# Fitting a minibinder to an Ohr family peroxiredoxin

The target surface is a helix lying beside a strand on an Ohr family peroxiredoxin from Enterococcus faecium. The helix offers a nonpolar patch and a run of small side chains, while the strand offers backbone hydrogen bonds and charged residues. An 89-residue minibinder covers both, mostly with its second and third helices.

Target sequence: IDRPGIHSEGTNPEQLFAAGYASCFNGAVQHMLEENNIESDSEVKARVSLFQLEDGGYRIGVVLEVSLPGLEKDQAEKIAEEAHAFCPYSKATRGNIDVEVTIVE

Starting binder: METFEDFMKELADLLMDDADDDGDGSDTKFYAEMAAEMFETQAEMAEKMDEKKAKKFAKNQFKSLLSTFEDNGFNDKLIKALKKFLEKM

A model of the two together, with the target as the first chain:
């Protein structure tokens, strides 16, 4: 059953933040791989969650799921930590919102 | 290389158009512009790579964006565009 207009409700700010963060973070991961002379594919999935505060305002949380096939988990975690220190989105959010970086298989 | 930059510009345009339709005003457009700037930065980064690395980097970027868009519930038009870009890379 088709409903005119329902597919055109567009994006919201948290979705767009996730898009930018995923692009930025994947670029940072590839930069850190190059700096460490490691060759690997990478995939970053950013998930943004919105939480309502008691004052009626909002805060966000971010989970960055990083896939680095071919790297051992501890090596992948080190690369992700370095990328997190390097990425402009991460620098902008540090100390302010919760950003979780995890390695996924 | 020129294909990756063109696709990133097209994606940015789609996000900007979609942001204008929300009625959420300047906040949504601001975040769409931020994402667009990051896409452009990645295209510029790829220009400094050799052709083989640039193609791999472009595929990784679009896989990351596709996975993110699907997980966050972006509309089908944007999902289809990303899938098309991956097919042409």
């Amino acid at each position: 059953i088709d409903r005119p207009g329902i597919h055109s409700e567009g994006t919201n700010p948290e979705q767009l933040f996730a898009a930018g963060y995923a692009s930025c973070f994947n670029g940072a991961v590839q930069h850190m791989l190059e700096e460490n002379n490691i060759e690997s594919d990478s995939e970053v999935k950013a998930r943004v969650s919105l939480f309502q505060l008691e004052d009626g305002g909002y805060r966000i949380g971010v989970v960055l799921e990083v896939s680095l096939p071919g790297l051992e988990k501890d090596q992948a975690e080190k690369i992700a930590e370095e990328a997190h220190a390097f990425c402009p989105y991460s620098k902008a959010t540090r100390g302010n919102i919760d950003v979780e970086v995890t390695i996924v298989e | 290389m020129e294909t990756f930059e063109d696709f990133m510009k097209e994606l940015a345009d789609l996000l900007m158009d979609d942001a204008d339709d929300d009625g959420d005003g300047s906040d949504t457009k601001f975040y769409a512009e931020m994402a667009a700037e990051m896409f452009e930065t990645q295209a510029e980064m790829a220009e400094k790579m050799d052709e083989k690395k640039a193609k791999k980097f472009a595929k990784n970027q679009f896989k990351s964006l596709l996975s993110t868009f699907e997980d966050n519930g972006f509309n089908d038009k944007l999902i289809k565009a990303l899938k098309k870009f991956l097919e042409k890379m």

Every structure and binding outcome here is a computational prediction, and none comes from an assay. In each round, a script makes several replacements in the baseline, the best design so far.

## Round 1: T68S, F74L and N75K

With T68S, F74L and N75K, the modelled interface deteriorates sharply. In the baseline, binder T68 rests against target A18, A22 and A46 and hydrogen-bonds to the strand's backbone. Binder F74 covers target T11 and Q15, while binder N75 has no steady partner. Trimming a methyl group and a ring may loosen the packing, but the variant cannot be placed reliably.

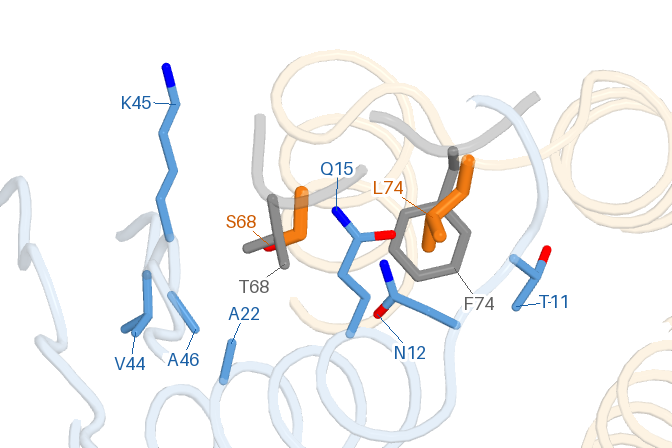
T68S and F74L near target Q15, A22 and A46, with old side chains gray, new ones orange and target residues blue. Each close-up shows one of several predicted models, with close polar atoms joined by dashes; some don't hold up in repeat predictions, and the text doesn't count them.

## Round 2: D22N and S64W

D22N with S64W is predicted to be strongly deleterious. Binder D22 only grazes target T11, but binder S64 sits against target N26 and V44, hydrogen-bonding to the latter's backbone. No trustworthy pose emerges, perhaps because tryptophan is too large for so close an approach.

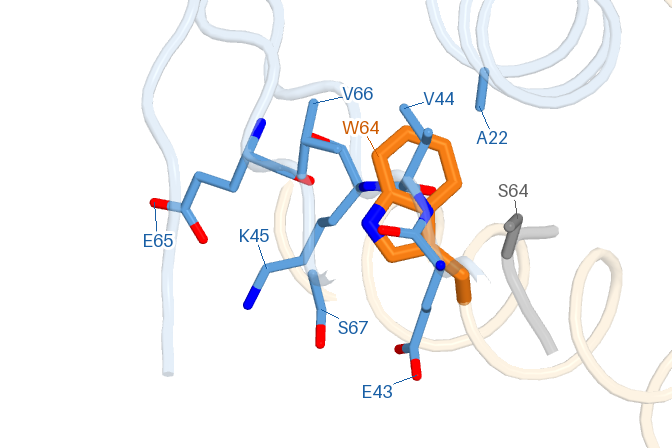
S64W, laid onto the earlier design's pose, near target A22, E43 and V44.

## Round 3: Q42E, K56R and S64T

The combination Q42E, K56R and S64T makes the modelled interface deteriorate badly. Yet binder E42 gains a hydrogen bond to target S23, binder R56 adds a salt bridge to target E39, and binder T64 reaches target A22. These contacts do not explain the loss, though partly burying glutamate's charge could carry a cost.

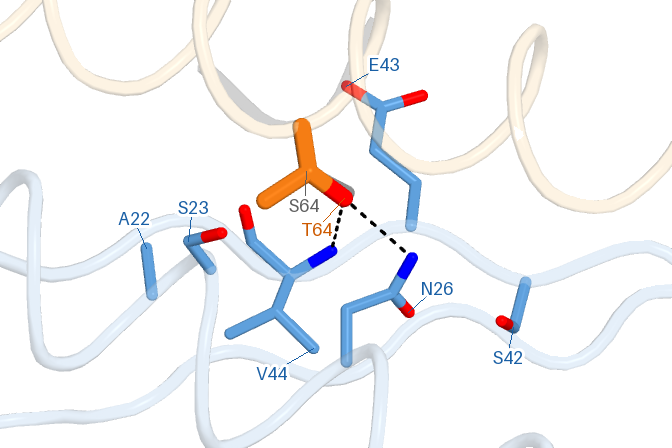
S64T beside target A22, N26 and V44.

## Round 4: A19N, A32R and F74A

Together, A19N, A32R and F74A are predicted to be highly deleterious. Binder A32 lies against target L16, a nonpolar spot that probably suits a long, charged arginine poorly. F74A removes the ring covering target T11 and Q15, while A19N alters a marginal contact. Without a dependable pose, the causes remain uncertain.

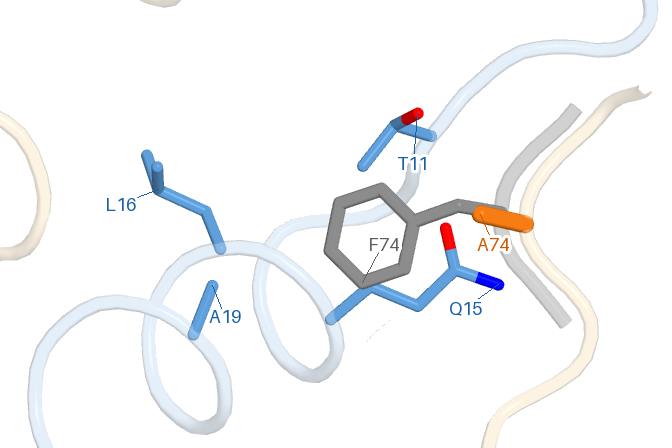
F74A near target T11, Q15 and L16.

## Round 5: M38H, K53H and F74Y

The modelled interface deteriorates steeply under M38H, K53H and F74Y, leaving no credible placement. Binder M38 had packed against target C24 and Y89, and binder K53 had paired with target E34. Histidine, stiffer and mostly uncharged, may fill neither role. Tyrosine also adds a hydroxyl that needs room and a partner.

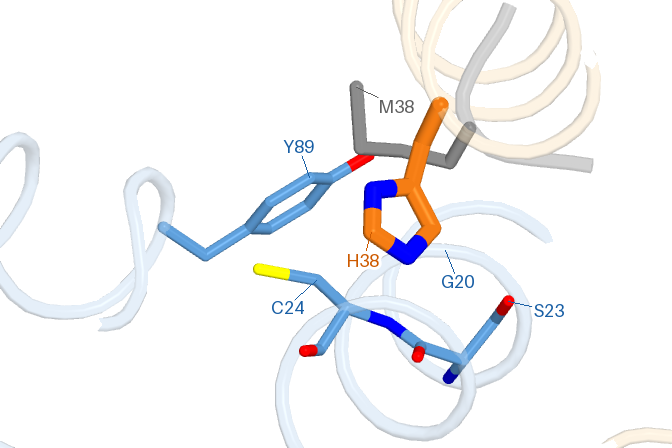
M38H among target G20, S23, C24 and Y89.

## Round 6: S67T, F69H and D71M

S67T, F69H and D71M are predicted to be very deleterious as a set. Methionine cannot keep binder D71's salt bridge to target R47. F69H makes the ring facing target A19 polar, and S67T adds a branch beside target E43 and K45. Any of these might matter, and the variant's pose is unresolved.

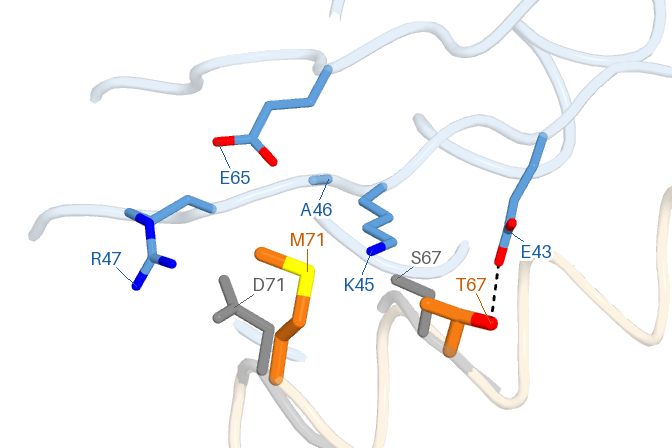
D71M and S67T near target E43, K45 and R47.

## Round 7: K56R and D71E

With K56R and D71E, the modelled interface improves, and both enter the baseline. Binder R56 keeps the salt bridge to target D41. Where binder D71 formed a salt bridge only with target R47, the glutamate pairs with target K45 as well. Its extra methylene plausibly supplies the reach, although neither replacement is tested alone.

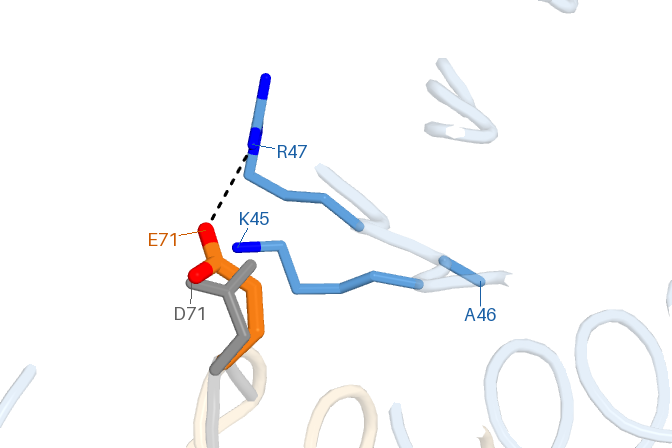
D71E beside target K45, A46 and R47.

## Round 8: S64R, L65F and E71K

The prediction for S64R, L65F and E71K is strongly deleterious. No reliable pose results, but E71K puts a positive charge where the binder faced target K45 and R47, which would likely repel it. The other replacements add bulk near target V44 and A19, where space may be short.

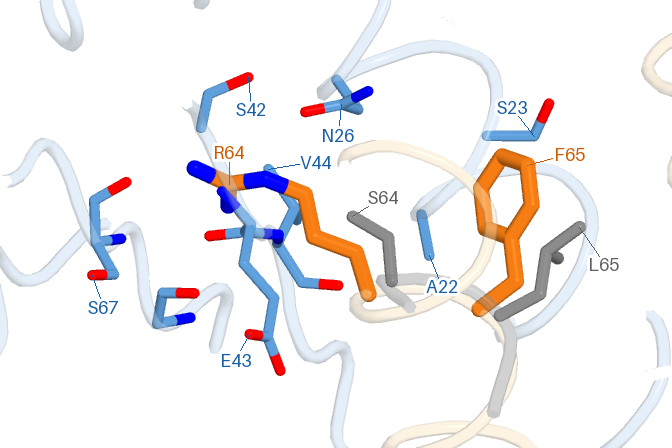
S64R and L65F, overlaid on the earlier design's pose, near target A22, N26 and V44.

## Round 9: F39W and Q42F

After F39W and Q42F, the modelled interface deteriorates greatly. Binder W39 hydrogen-bonds to target S23 but gives up phenylalanine's contact with target A19. Binder F42 extends beyond target S23 to C24 and G27. Meanwhile, binder M38 loses target Y89 and binder F57 loses target G27, suggesting that the bigger side chains disturb their neighbours.

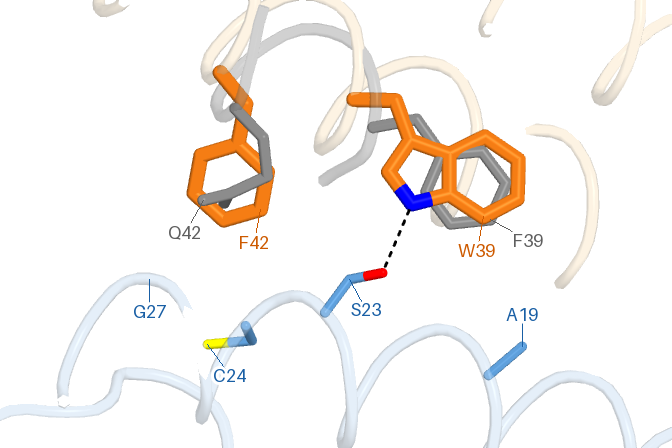
Q42F and F39W against target A19, S23, C24 and G27.

## Round 10: L15Y, M38F and S64T

L15Y, M38F and S64T are jointly predicted to be highly deleterious. Rigid rings replace the aliphatic side chains that met target L16, C24 and Y89, and threonine adds a methyl near target V44. Crowding is plausible, but the model is too uncertain to locate it.

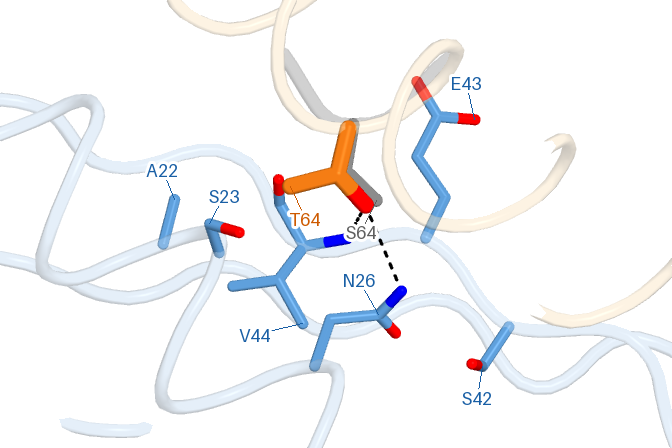
S64T near target A22, N26 and V44.

## Round 11: R56S, F57W and N72L

The modelled interface deteriorates severely with R56S, F57W and N72L, and no convincing pose remains. Binder N72 had hydrogen-bonded to the backbone of target A46 and V48, which a leucine side chain cannot do. Serine forfeits the salt bridge to target D41, and tryptophan enlarges the ring over target G27 and Q30.

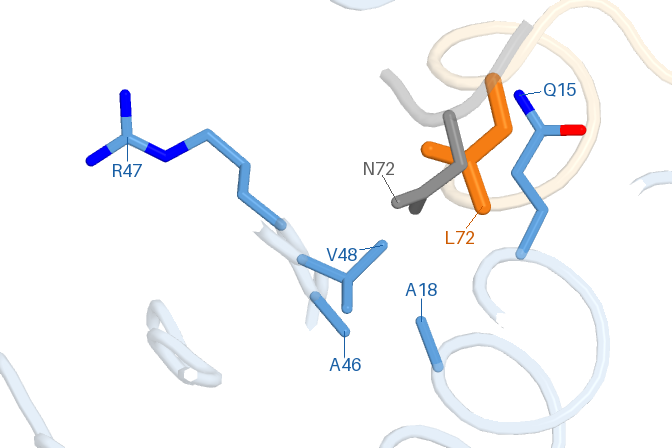
N72L beside target Q15, A46 and V48.

## Round 12: Y31W and N60S

Y31W with N60S is predicted to be neutral, so the baseline stays. Like the tyrosine, binder W31 covers target P13, L16 and F17. Binder S60 trades packing against target D41 and S42 for hydrogen bonds to target N26 and S42. Both sites appear to allow some variation, unless the effects cancel.

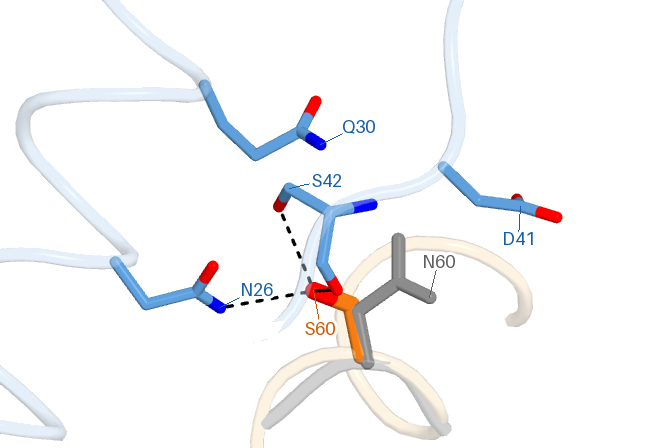
N60S near target N26, D41 and S42.

## Round 13: F39M, E71G and F74Y

F39M, E71G and F74Y cause the modelled interface to deteriorate sharply. Glycine abandons the salt bridges to target K45 and R47 and may destabilise its own helix. Binder M39 merely brushes target A19 and S23, and binder Y74 scarcely reaches target Q15. Binder T68 and G73 also lose hydrogen bonds, suggesting a wider loosening.

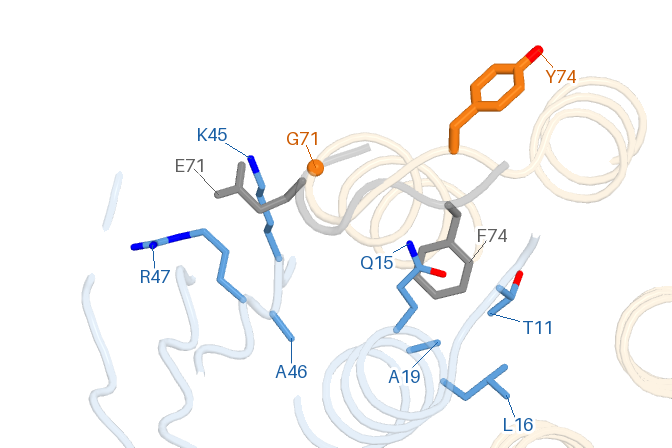
F74Y and E71G near target Q15, K45 and R47.

## Round 14: Y31M, M34H and Q42E

The set Y31M, M34H and Q42E is predicted to be strongly deleterious. Binder H34 and E42 exchange packing for hydrogen bonds to target Y89 and S23, respectively. Binder position 31 loses target P13, and binder F39 and F57 lose contacts along the target helix. The new polar bonds apparently fail to repay the lost packing.

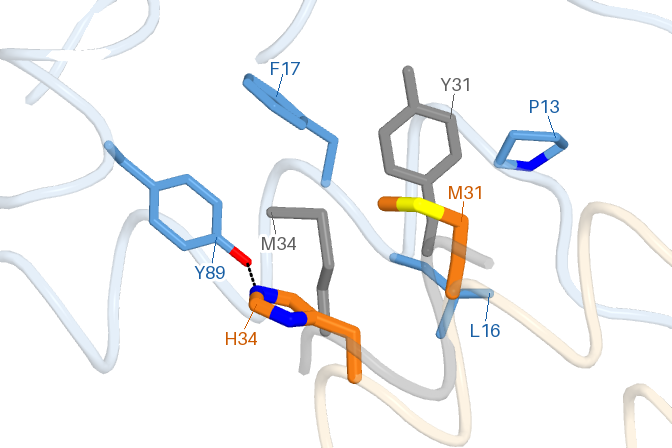
Y31M and M34H beside target P13, L16, F17 and Y89.

## Round 15: E2K, M38Q and L78F

E2K, M38Q and L78F are predicted to be beneficial, and all join the baseline. Binder Q38 keeps methionine's contacts with target C24 and Y89 and adds target G20. Slender, flexible glutamine may fit here better than the rings tried earlier. Binder K2 has no steady target contact and binder F78 still only grazes target T11, but either could act through the binder's fold, so the credit stays shared.

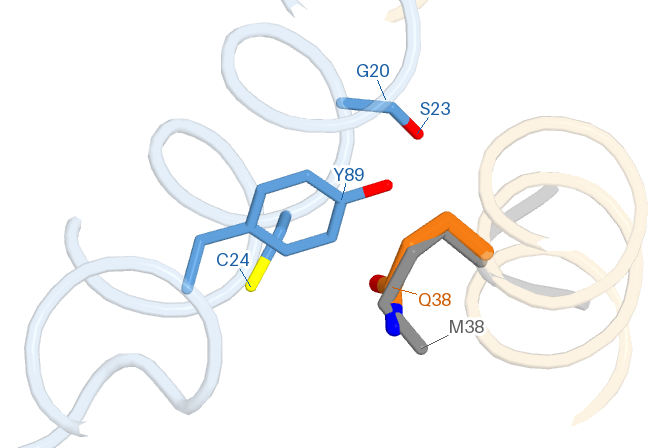
M38Q among target G20, C24 and Y89.

## Round 16: K63R and S64T

With K63R and S64T, the modelled interface is essentially unchanged, and neither is kept. Binder R63 leans on target E43 as lysine did. Binder T64 preserves the hydrogen bond to target V44's backbone and adds contact with target A22. This suggests that S64T was not the main problem in rounds 3 and 10.

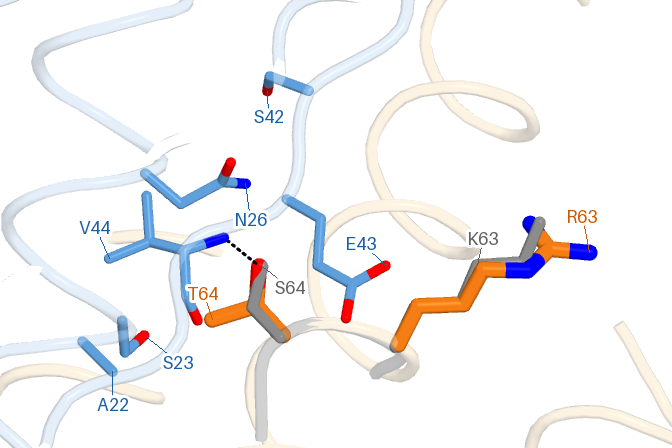
S64T and K63R near target A22, E43 and V44.

## Round 17: D24Y and Q42E

D24Y plus Q42E is predicted to be deleterious. Binder Y24 gains packing against target T11 and N12, and binder E42 stays on target S23, but binder F39 loses target A19. Every variant carrying Q42E has fared worse, hinting that a negative charge is unwelcome here, though it always comes with other replacements.

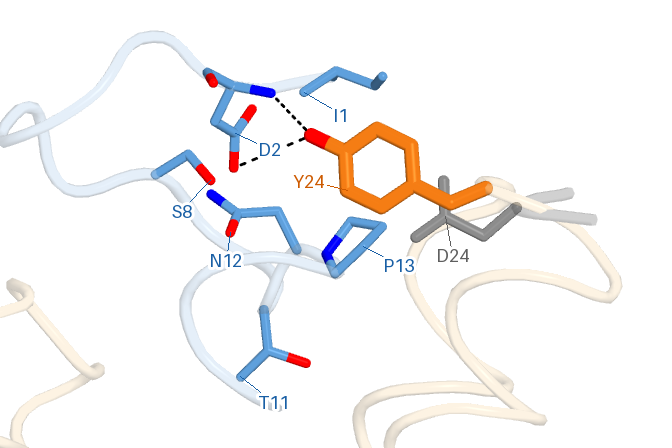
D24Y beside target T11, N12 and P13.

## Round 18: M34H and N75S

Under M34H and N75S, the modelled interface deteriorates. Binder M34 lay against target Y89, which histidine hardly reaches. Binder position 75 has no steady target contact before or after, so the lost methionine packing is the likelier cause.

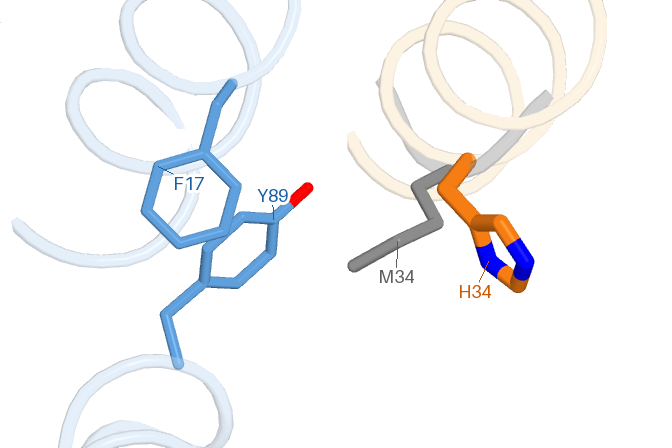
M34H near target F17 and Y89.

## The resulting design

The best design comes from round 15 and carries E2K, M38Q, K56R, D71E and L78F. Its modelled interface is greatly improved over the start and is predicted with confidence.

Final binder: MKTFEDFMKELADLLMDDADDDGDGSDTKFYAEMAAEQFETQAEMAEKMDEKKAKRFAKNQFKSLLSTFEENGFNDKFIKALKKFLEKM

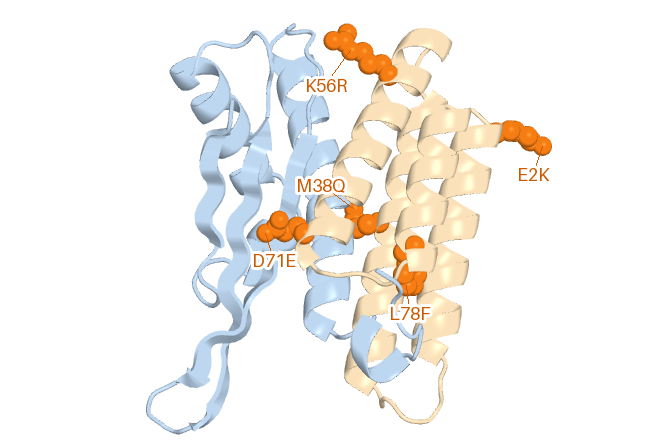
The whole final complex, with the target pale blue, the binder pale orange and side chains that differ from the start as orange spheres.

## What this target wants

Along the target helix, the predictions favor close, mostly nonpolar packing. Binder L15, A32 and an aromatic residue at 31 cover target L16. Binder phenylalanines at 39, 57, 69 and 74 line the helix, and binder M34 meets target Y89. Flexible, uncharged side chains such as glutamine suit binder positions 38 and 42.

Along the strand, they favor compact polar residues that hydrogen-bond to the target backbone: serine or threonine at binder position 64, together with binder T68 and N72. Complementary charges flank these, with binder R56 facing target E39 and D41, and binder E71 reaching target K45 and R47.

The predictions disfavor binders with bulky residues at 64, rings at 38, histidine at 34, glutamate at 42, no negative charge at 71, or no phenylalanine at 74. Because the replacements always come in groups, each of these warnings is an inference from recurring patterns.